A phenylalanine on a β-strand offers its ring to both helices of a 68-residue minibinder. It belongs to the target, a GCN5-related N-acetyltransferase from Bacillota, shown here as what may be a single domain of the protein. All structures and outcomes below come from computation, and none has been checked by experiment.

Target sequence: MEYRVLTGLDVEDFKRIAIGHFCDAVYIASKAETEDQVVLMLTLEPLVPPCFKSQVFDDVWLMEYARFAEQGYSMGVYNDDHRLIGIALAEKRERSKTLWVWELHVDKEYNRQGIGRTLMDEMAHLASNNGFDRLAIRIQNTNVAAVKFCRAIGLAIEAVDLSSLTNSQSADGDVMIYMKRKLP

Starting binder: NKEIKKLLQELENFLRYAKYVDSPRERKFAMFQAKEAIEKLEGIDDSDFSEEERQRFEDLKKRFEELQ

Modelled complex:
């Protein structure tokens, strides 16, 4: 297994590994408003019935992801056959000194080998060595496993978007959870 | 066709997940969702498929049968 900084993105390799997530729980977002207060709440609830949430990307977003990969702050992992088996795709946000992880995926054939943790550790090292102050990621509210994973590696929930239209599978948008970690 | 391409990609994703997941329960749900996607694709007029899309669909149906 070899971890590399990406210089570009093979779109067919990306689509092969970025297939979605299984979902049997969901963070339900709610809002309560009074004259003097707005409360946004995330509540973890079972999803009944459970399902696999398939992820499909349009060509415009795939072109943007390829452009982000060219920045040199994204990472891939390759097997002995030189096949991409994991990716942390990120965009440099220079003014906020934040490395924004747009996509984090491990080929399902290679699950439970610690690849996702190693990718994020390498991303944190890359970001810190290049003057970034924060590592950030956005996670769909149905991807409870990803939220728990990111919390376990030191990210905290800092925001929620109740109706993100970016790369959304719904006309009304997706609930997106934003998690961040300070870097040394 | 945008709808056909989306359904084909969804079907492929269900099948890839089903192939590698360790959980029999999760595999069962993914295979059910794959079957639903196949049924939707079979309900689309054949004339709306490109030759590439039709070949991809036949290949994915074969993968579905192999995984059952």
């Amino acid at each position: 297994m070899e971890y590399r900084v990406l210089t570009g993105l093979d779109v067919e390799d990306f689509k092969r590994i970025a297939i979605g997530h299984f979902c049997d729980a969901v963070y339900i977002a709610s809002k309560a408003e009074t004259e003097d207060q707005v409360v946004l709440m995330l509540t973890l609830e079972p999803l009944v019935p459970p399902c696999f949430k398939s992820q499909v990307f349009d060509d415009v977003w795939l072109m943007e992801y390829a452009r982000f990969a060219e920045q040199g702050y994204s990472m891939g992992v390759y097997n002995d056959d030189h096949r991409l088996i994991g990716i942390a795709l990120a965009e440099k946000r220079e003014r906020s000194k934040t490395l924004w992880v747009w996509e984090l995926h491990v080929d399902k054939e290679y699950n439970r080998q610690g690849i996702g943790r190693t990718l994020m550790d390498e991303m944190a090292h890359l970001a810190s060595n290049n003057g970034f102050d924060r590592l950030a990621i956005r996670i769909q509210n149905t991807n409870v496993a990803a939220v728990k994973f990111c919390r376990a590696i030191g990210l905290a929930i800092e925001a929620v978007d109740l109706s993100s239209l970016t790369n959304s599978q719904s006309a009304d948008g997706d609930v997106m959870i934003y998690m961040k970690r300070k870097l040394p | 066709n945008k709808e056909i391409k989306k359904l084909l990609q969804e079907l492929e994703n269900f099948l890839r997940y089903a192939k590698y997941v360790d959980s029999p329960r999760e595999r069962k749900f993914a295979m059910f969702q794959a079957k639903e996607a196949i049924e939707k694709l079979e309900g689309i007029d054949d004339s709306d498929f490109s030759e590439e899309e039709r070949q991809r669909f036949e290949d994915l149906k074969k993968r579905f049968e192999e995984l059952q």

That phenylalanine is the target's Phe52. The site also includes Phe22 and Ser54 on strands, Ile19, Pro50 and Gln55 in loops, and several charged residues. Each step makes one substitution in the incumbent, the best design so far, and is judged against it.

Step 1. Phe29, on the binder's second helix, rests against the target's Phe22 and Pro50. What happens on changing phenylalanine 29 to alanine?

Prediction: Modelled affinity stays about the same, and the starting design remains the incumbent. Alanine only grazes those residues, which suggests that the large ring contributes little on balance.

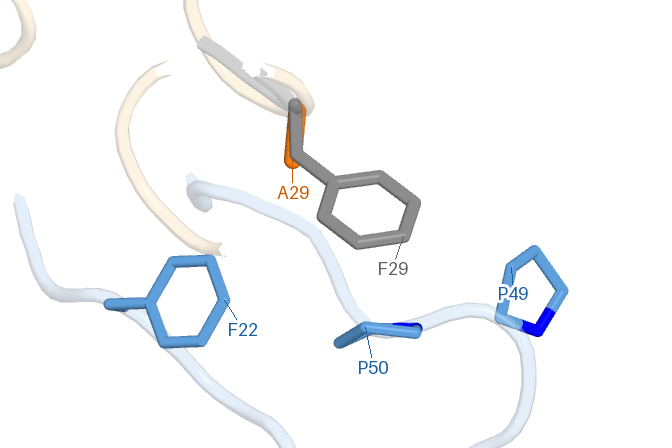
Phenylalanine 29 to alanine near the target's Phe22 and Pro50, with the old side chain in gray, the new one in orange and target residues in blue. Dashes in these pictures mark polar contacts in a single prediction; the text counts only contacts that most of the models share.

Step 2. The binder's Arg16, on the first helix, lies against the target's Ile19 and the target's own Arg16, whose backbone it hydrogen-bonds despite their like charges. How does arginine 16 to alanine fare?

Prediction: The predicted affinity decreases, so arginine stays. Alanine keeps only a faint touch on Ile19. Any relief from charge repulsion is apparently outweighed by the loss of a side chain long enough to cover that hydrophobic residue.

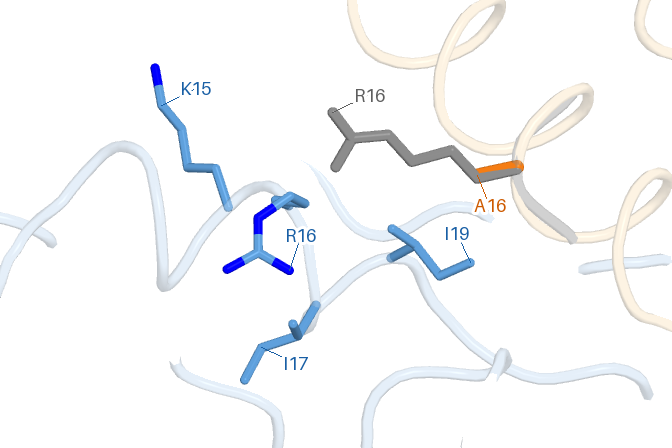
Arginine 16 to alanine, with the target's Arg16 and Ile19.

Step 3. Phe14, on the binder's first helix, contacts the target's Phe52 and Ser54. What follows from changing phenylalanine 14 to asparagine?

Prediction: There is little change in predicted affinity, and the incumbent stands. Asparagine still meets Phe52 but leaves Ser54, while the binder's Gln33 loses touch with the target's Cys51. An aromatic ring seems dispensable here.

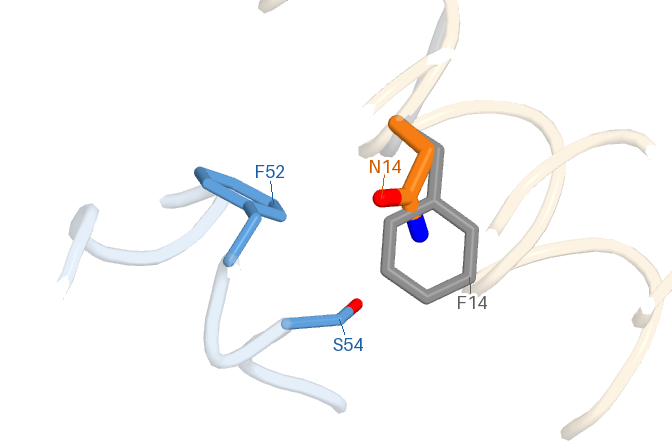
Phenylalanine 14 to asparagine, beside the target's Phe52 and Ser54.

Step 4. From the first helix, the binder's Tyr17 reaches the target's Ile19, Phe22, Phe52 and Lys108. What is the effect of tyrosine 17 to tryptophan?

Prediction: A large decrease in predicted affinity rules this substitution out. Tryptophan keeps those neighbours and adds the target's His21, while the binder's Arg16 comes near the like-charged Arg83 of the target. The bulkier ring may fit poorly in a space that suits tyrosine, so a wider set of contacts need not mean a better fit.

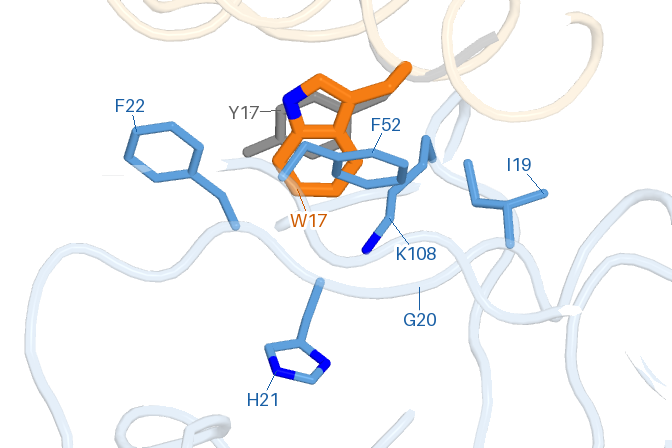
Tyrosine 17 to tryptophan among the target's Ile19, His21, Phe22, Phe52 and Lys108.

Step 5. Gln33, on the binder's second helix, sits against the target's Cys51 and Phe52 and hydrogen-bonds to the Phe52 backbone. Where does glutamine 33 to phenylalanine lead?

Prediction: The predicted affinity decreases sharply, and glutamine is retained. The ring touches the same residues, and the binder's Lys6 picks up the target's Val56, but the hydrogen bond is gone. A likely cost is that a polar backbone group on the strand is now covered by a side chain that cannot pair with it.

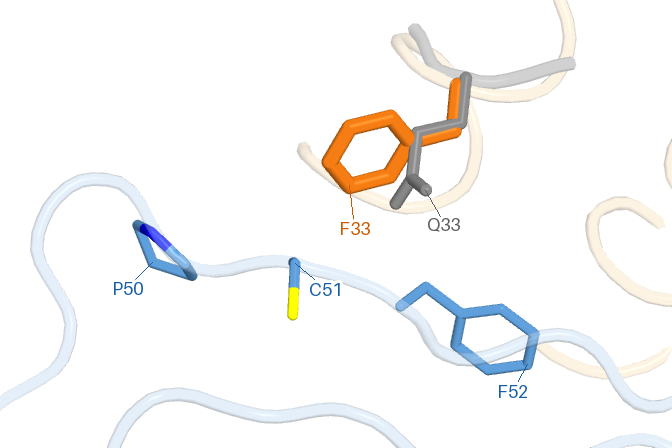
Glutamine 33 to phenylalanine, next to the target's Cys51 and Phe52.

Step 6. The binder's Phe29 still leans on the target's Phe22 and Pro50. Does phenylalanine 29 to tyrosine make a difference?

Prediction: Computed affinity is essentially unchanged, leaving the incumbent in place. Tyrosine meets the same residues, and its hydroxyl finds no hydrogen-bond partner on the target, which probably explains why it adds nothing.

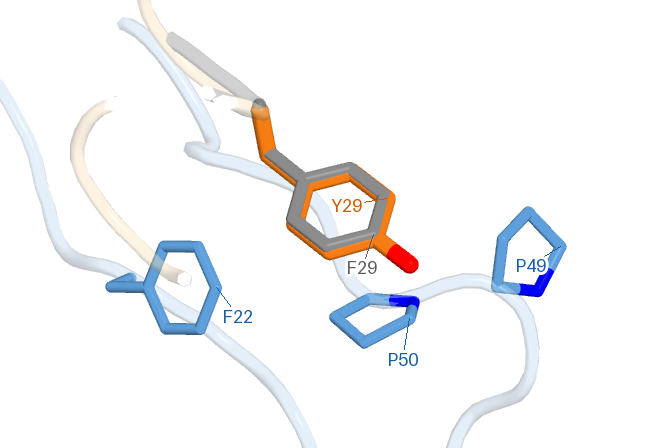
Phenylalanine 29 to tyrosine, with the target's Phe22 and Pro50.

Step 7. Glu26, on the binder's second helix, lies along the target's Phe22. What comes of glutamate 26 to tryptophan?

Prediction: This brings a steep decrease in predicted affinity and is discarded. The modelling yields no reliable placement for the variant, so its contacts cannot explain the result. One possibility is that there is too little room beside Phe22 for a large, rigid ring.

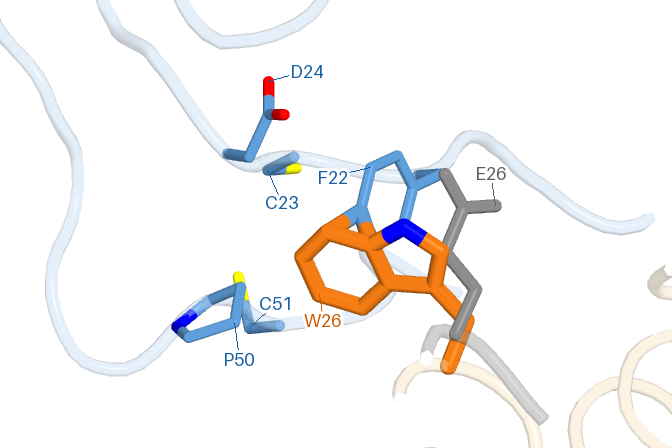
Glutamate 26 to tryptophan, near the target's Phe22, Asp24 and Pro50.

Step 8. Asn13, on the binder's first helix, touches the target's Ile19 and hydrogen-bonds to Ser54 and to the backbones of Ile19 and Gln55. How does the design respond to asparagine 13 to histidine?

Prediction: Affinity is predicted to decrease greatly, so asparagine remains. Histidine preserves the interactions with Ile19 and Ser54 but loses the bond to Gln55. The compact amide, which both donates and accepts hydrogen bonds, seems to bridge these parts of the target in a way the ring cannot.

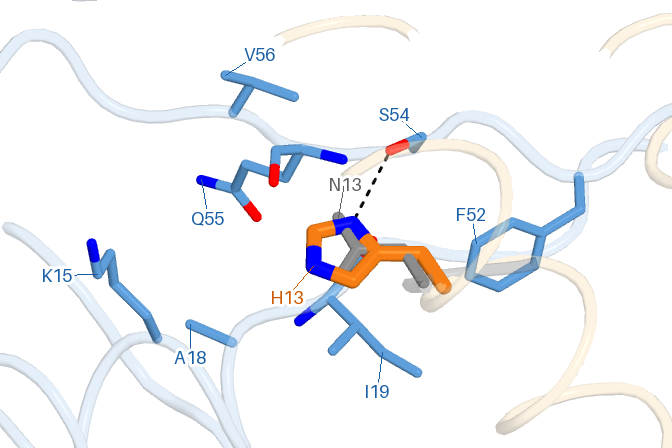
Asparagine 13 to histidine among the target's Ile19, Ser54 and Gln55.

Step 9. Ala30, on the binder's second helix, has no consistent contact with the target. What does alanine 30 to valine do?

Prediction: The predicted affinity increases, and the Val30 design becomes the incumbent. Valine reaches the target's Phe52. Its additional methyl groups probably fill a small gap beside the ring, burying hydrophobic surface without adding much bulk.

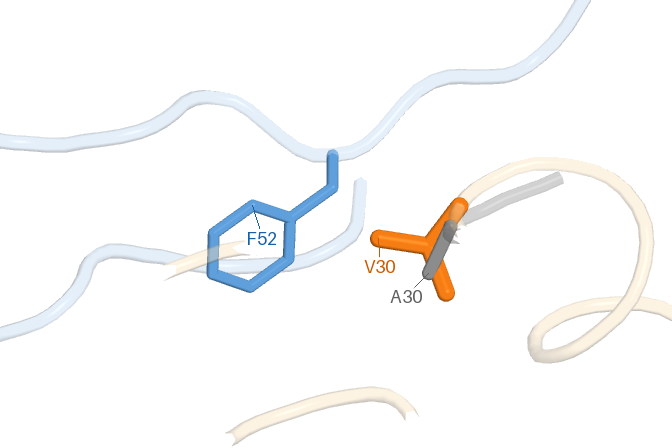
Alanine 30 to valine, beside the target's Phe52.

Step 10. In this incumbent, the binder's Tyr17 contacts the target's Phe22, Phe52 and Lys108. What results from tyrosine 17 to alanine?

Prediction: Here predicted affinity decreases, and tyrosine is kept. Alanine touches only Phe52, and the effects spread to the binder's second helix: Val30 switches from the target's Phe52 to Phe22, Phe29 loses Phe22, and Arg25 loses its salt bridge to the target's Asp24. Tyrosine appears to fill the space and help seat the helices. With both a larger and a smaller side chain faring worse, its size looks well matched to the site.

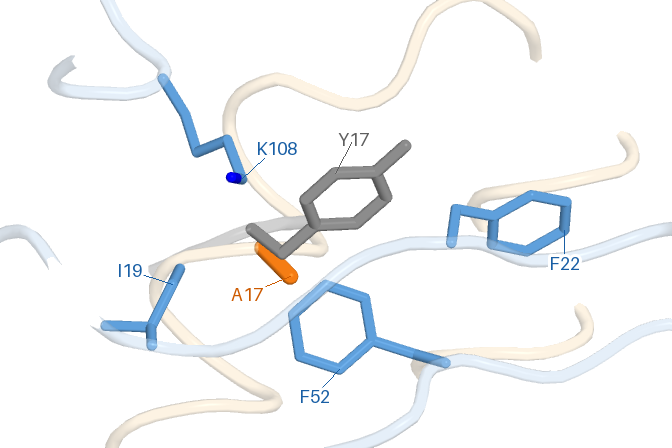
Tyrosine 17 to alanine, with the target's Phe22, Phe52 and Lys108.

Step 11. Tyr20, on the binder's first helix, rests on the target's Lys108 and Glu109 and hydrogen-bonds to Glu109. What is the consequence of tyrosine 20 to phenylalanine?

Prediction: The expected affinity holds roughly level, so the incumbent continues. Phenylalanine keeps contact with both residues but cannot form the hydrogen bond. That bond may be worth little because water can satisfy the glutamate equally well.

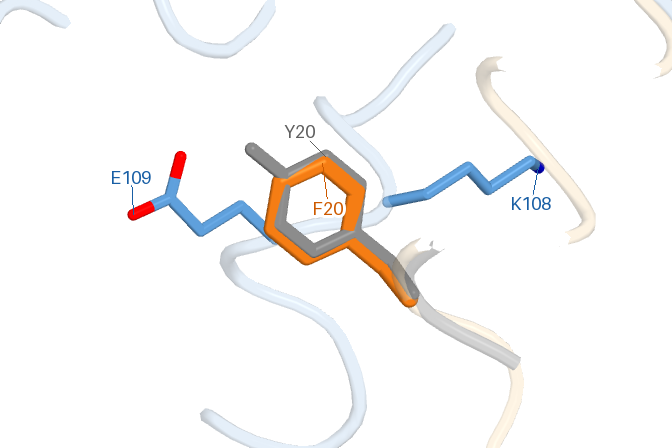
Tyrosine 20 to phenylalanine, against the target's Lys108 and Glu109.

Step 12. The binder's Phe29, now next to Val30, contacts the target's Phe22 and Pro50. How does phenylalanine 29 to valine compare?

Prediction: An increase in predicted affinity makes this the incumbent, carrying both Val29 and Val30. Valine touches the same residues as phenylalanine, so the contacts alone do not account for the gain. It may fit more snugly than an aromatic ring while reaching surface that alanine scarcely meets. However, alanine and tyrosine were tried without Val30, so the benefit could depend on that neighbour.

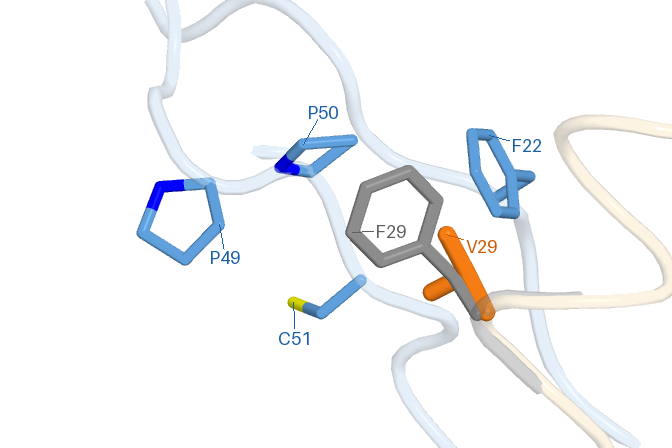
Phenylalanine 29 to valine, near the target's Phe22 and Pro50.

Step 13. On the first helix, the binder's Phe14 remains against the target's Phe52 and Ser54. What happens with phenylalanine 14 to tryptophan?

Prediction: The change decreases predicted affinity and is not carried forward. Tryptophan keeps both contacts and adds a hydrogen bond to the Phe52 backbone, but the binder's Tyr17 loses the contact it has with the target's Ile19 in the incumbent. Since the smaller asparagine was tolerated, extra bulk that disturbs nearby packing is a plausible cause.

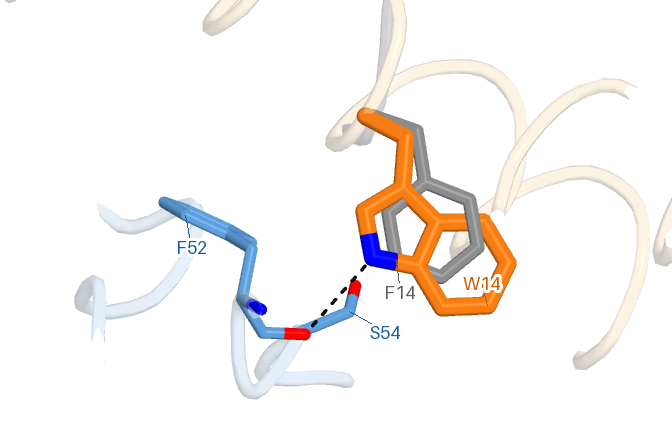
Phenylalanine 14 to tryptophan, with the target's Phe52 and Ser54.

Step 14. The binder's Asn13 links the target's Ile19, Ser54 and Gln55 through hydrogen bonds. What is the outcome of asparagine 13 to methionine?

Prediction: Predicted affinity decreases, and the incumbent is unchanged. Methionine touches all of these residues and the target's Phe57, but hydrogen-bonds to none. The binder's Gln9 also loses the target's Val56, and its Glu10 and Phe14 lose Ser54. Histidine keeps some of the bonds yet suffers more, albeit in an earlier incumbent, which suggests that shape matters here as well as bonding.

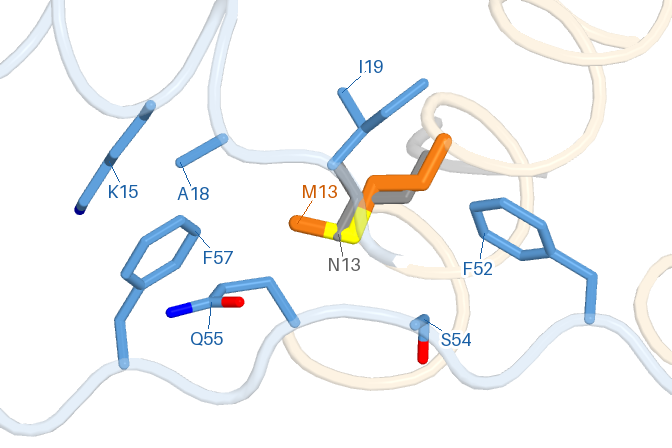
Asparagine 13 to methionine among the target's Ile19, Ser54, Gln55 and Phe57.

Step 15. The binder's Arg16 touches the target's Ile19 and Arg16 and hydrogen-bonds to the latter's backbone. What does arginine 16 to glutamine bring?

Prediction: Modelled affinity hardly moves, and arginine stays. Glutamine gives up the interactions with the target's Arg16 but keeps a full contact with Ile19. Taken with the alanine result, this suggests that reaching Ile19 matters more than the charge or the hydrogen bond.

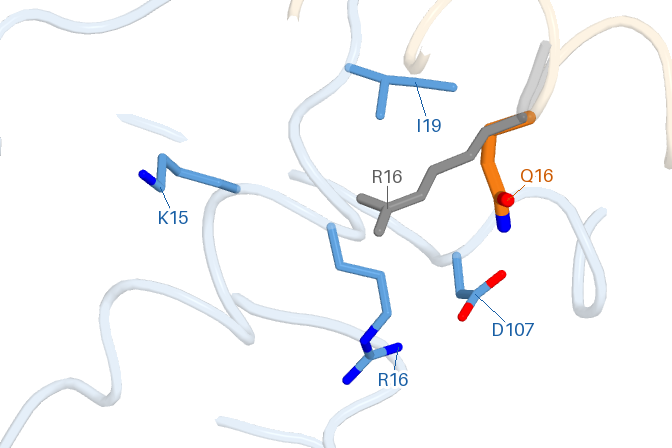
Arginine 16 to glutamine, near the target's Arg16 and Ile19.

The best design overall is the incumbent from step 12, which combines alanine 30 to valine with phenylalanine 29 to valine. Its predicted affinity is higher than that of the starting binder, and its interface is modelled with confidence.

Final binder: NKEIKKLLQELENFLRYAKYVDSPRERKVVMFQAKEAIEKLEGIDDSDFSEEERQRFEDLKKRFEELQ

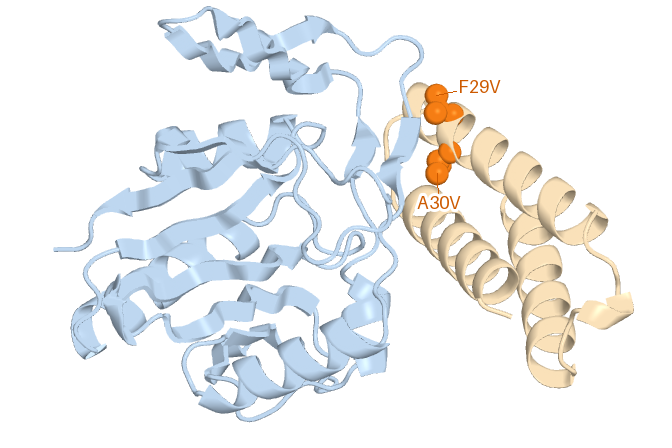
The whole final complex, with the target in pale blue, the binder in pale orange and the substituted side chains, Val29 and Val30, as orange spheres.

For this target, the predictions favor closely fitted side chains over the hydrophobic patch formed by its Ile19, Phe22, Pro50 and Phe52. On the binder, that means tyrosine at 17, compact valines at 29 and 30, and a side chain at 16 long enough to reach Ile19. They also favor amides facing the target's backbone: Asn13 for Ile19 and Gln55, along with its bond to Ser54, and Gln33 for Phe52.

The ring at binder position 14 and the hydroxyl at 20 appear optional. The salt bridges from the binder's Asp22 and Arg25 to the target's Arg112 and Asp24 are present in the final design, but neither was probed directly. The predictions argue against tryptophan at binder positions 14, 17 and 26, alanine at 16 and 17, histidine or methionine at 13, and phenylalanine at 33.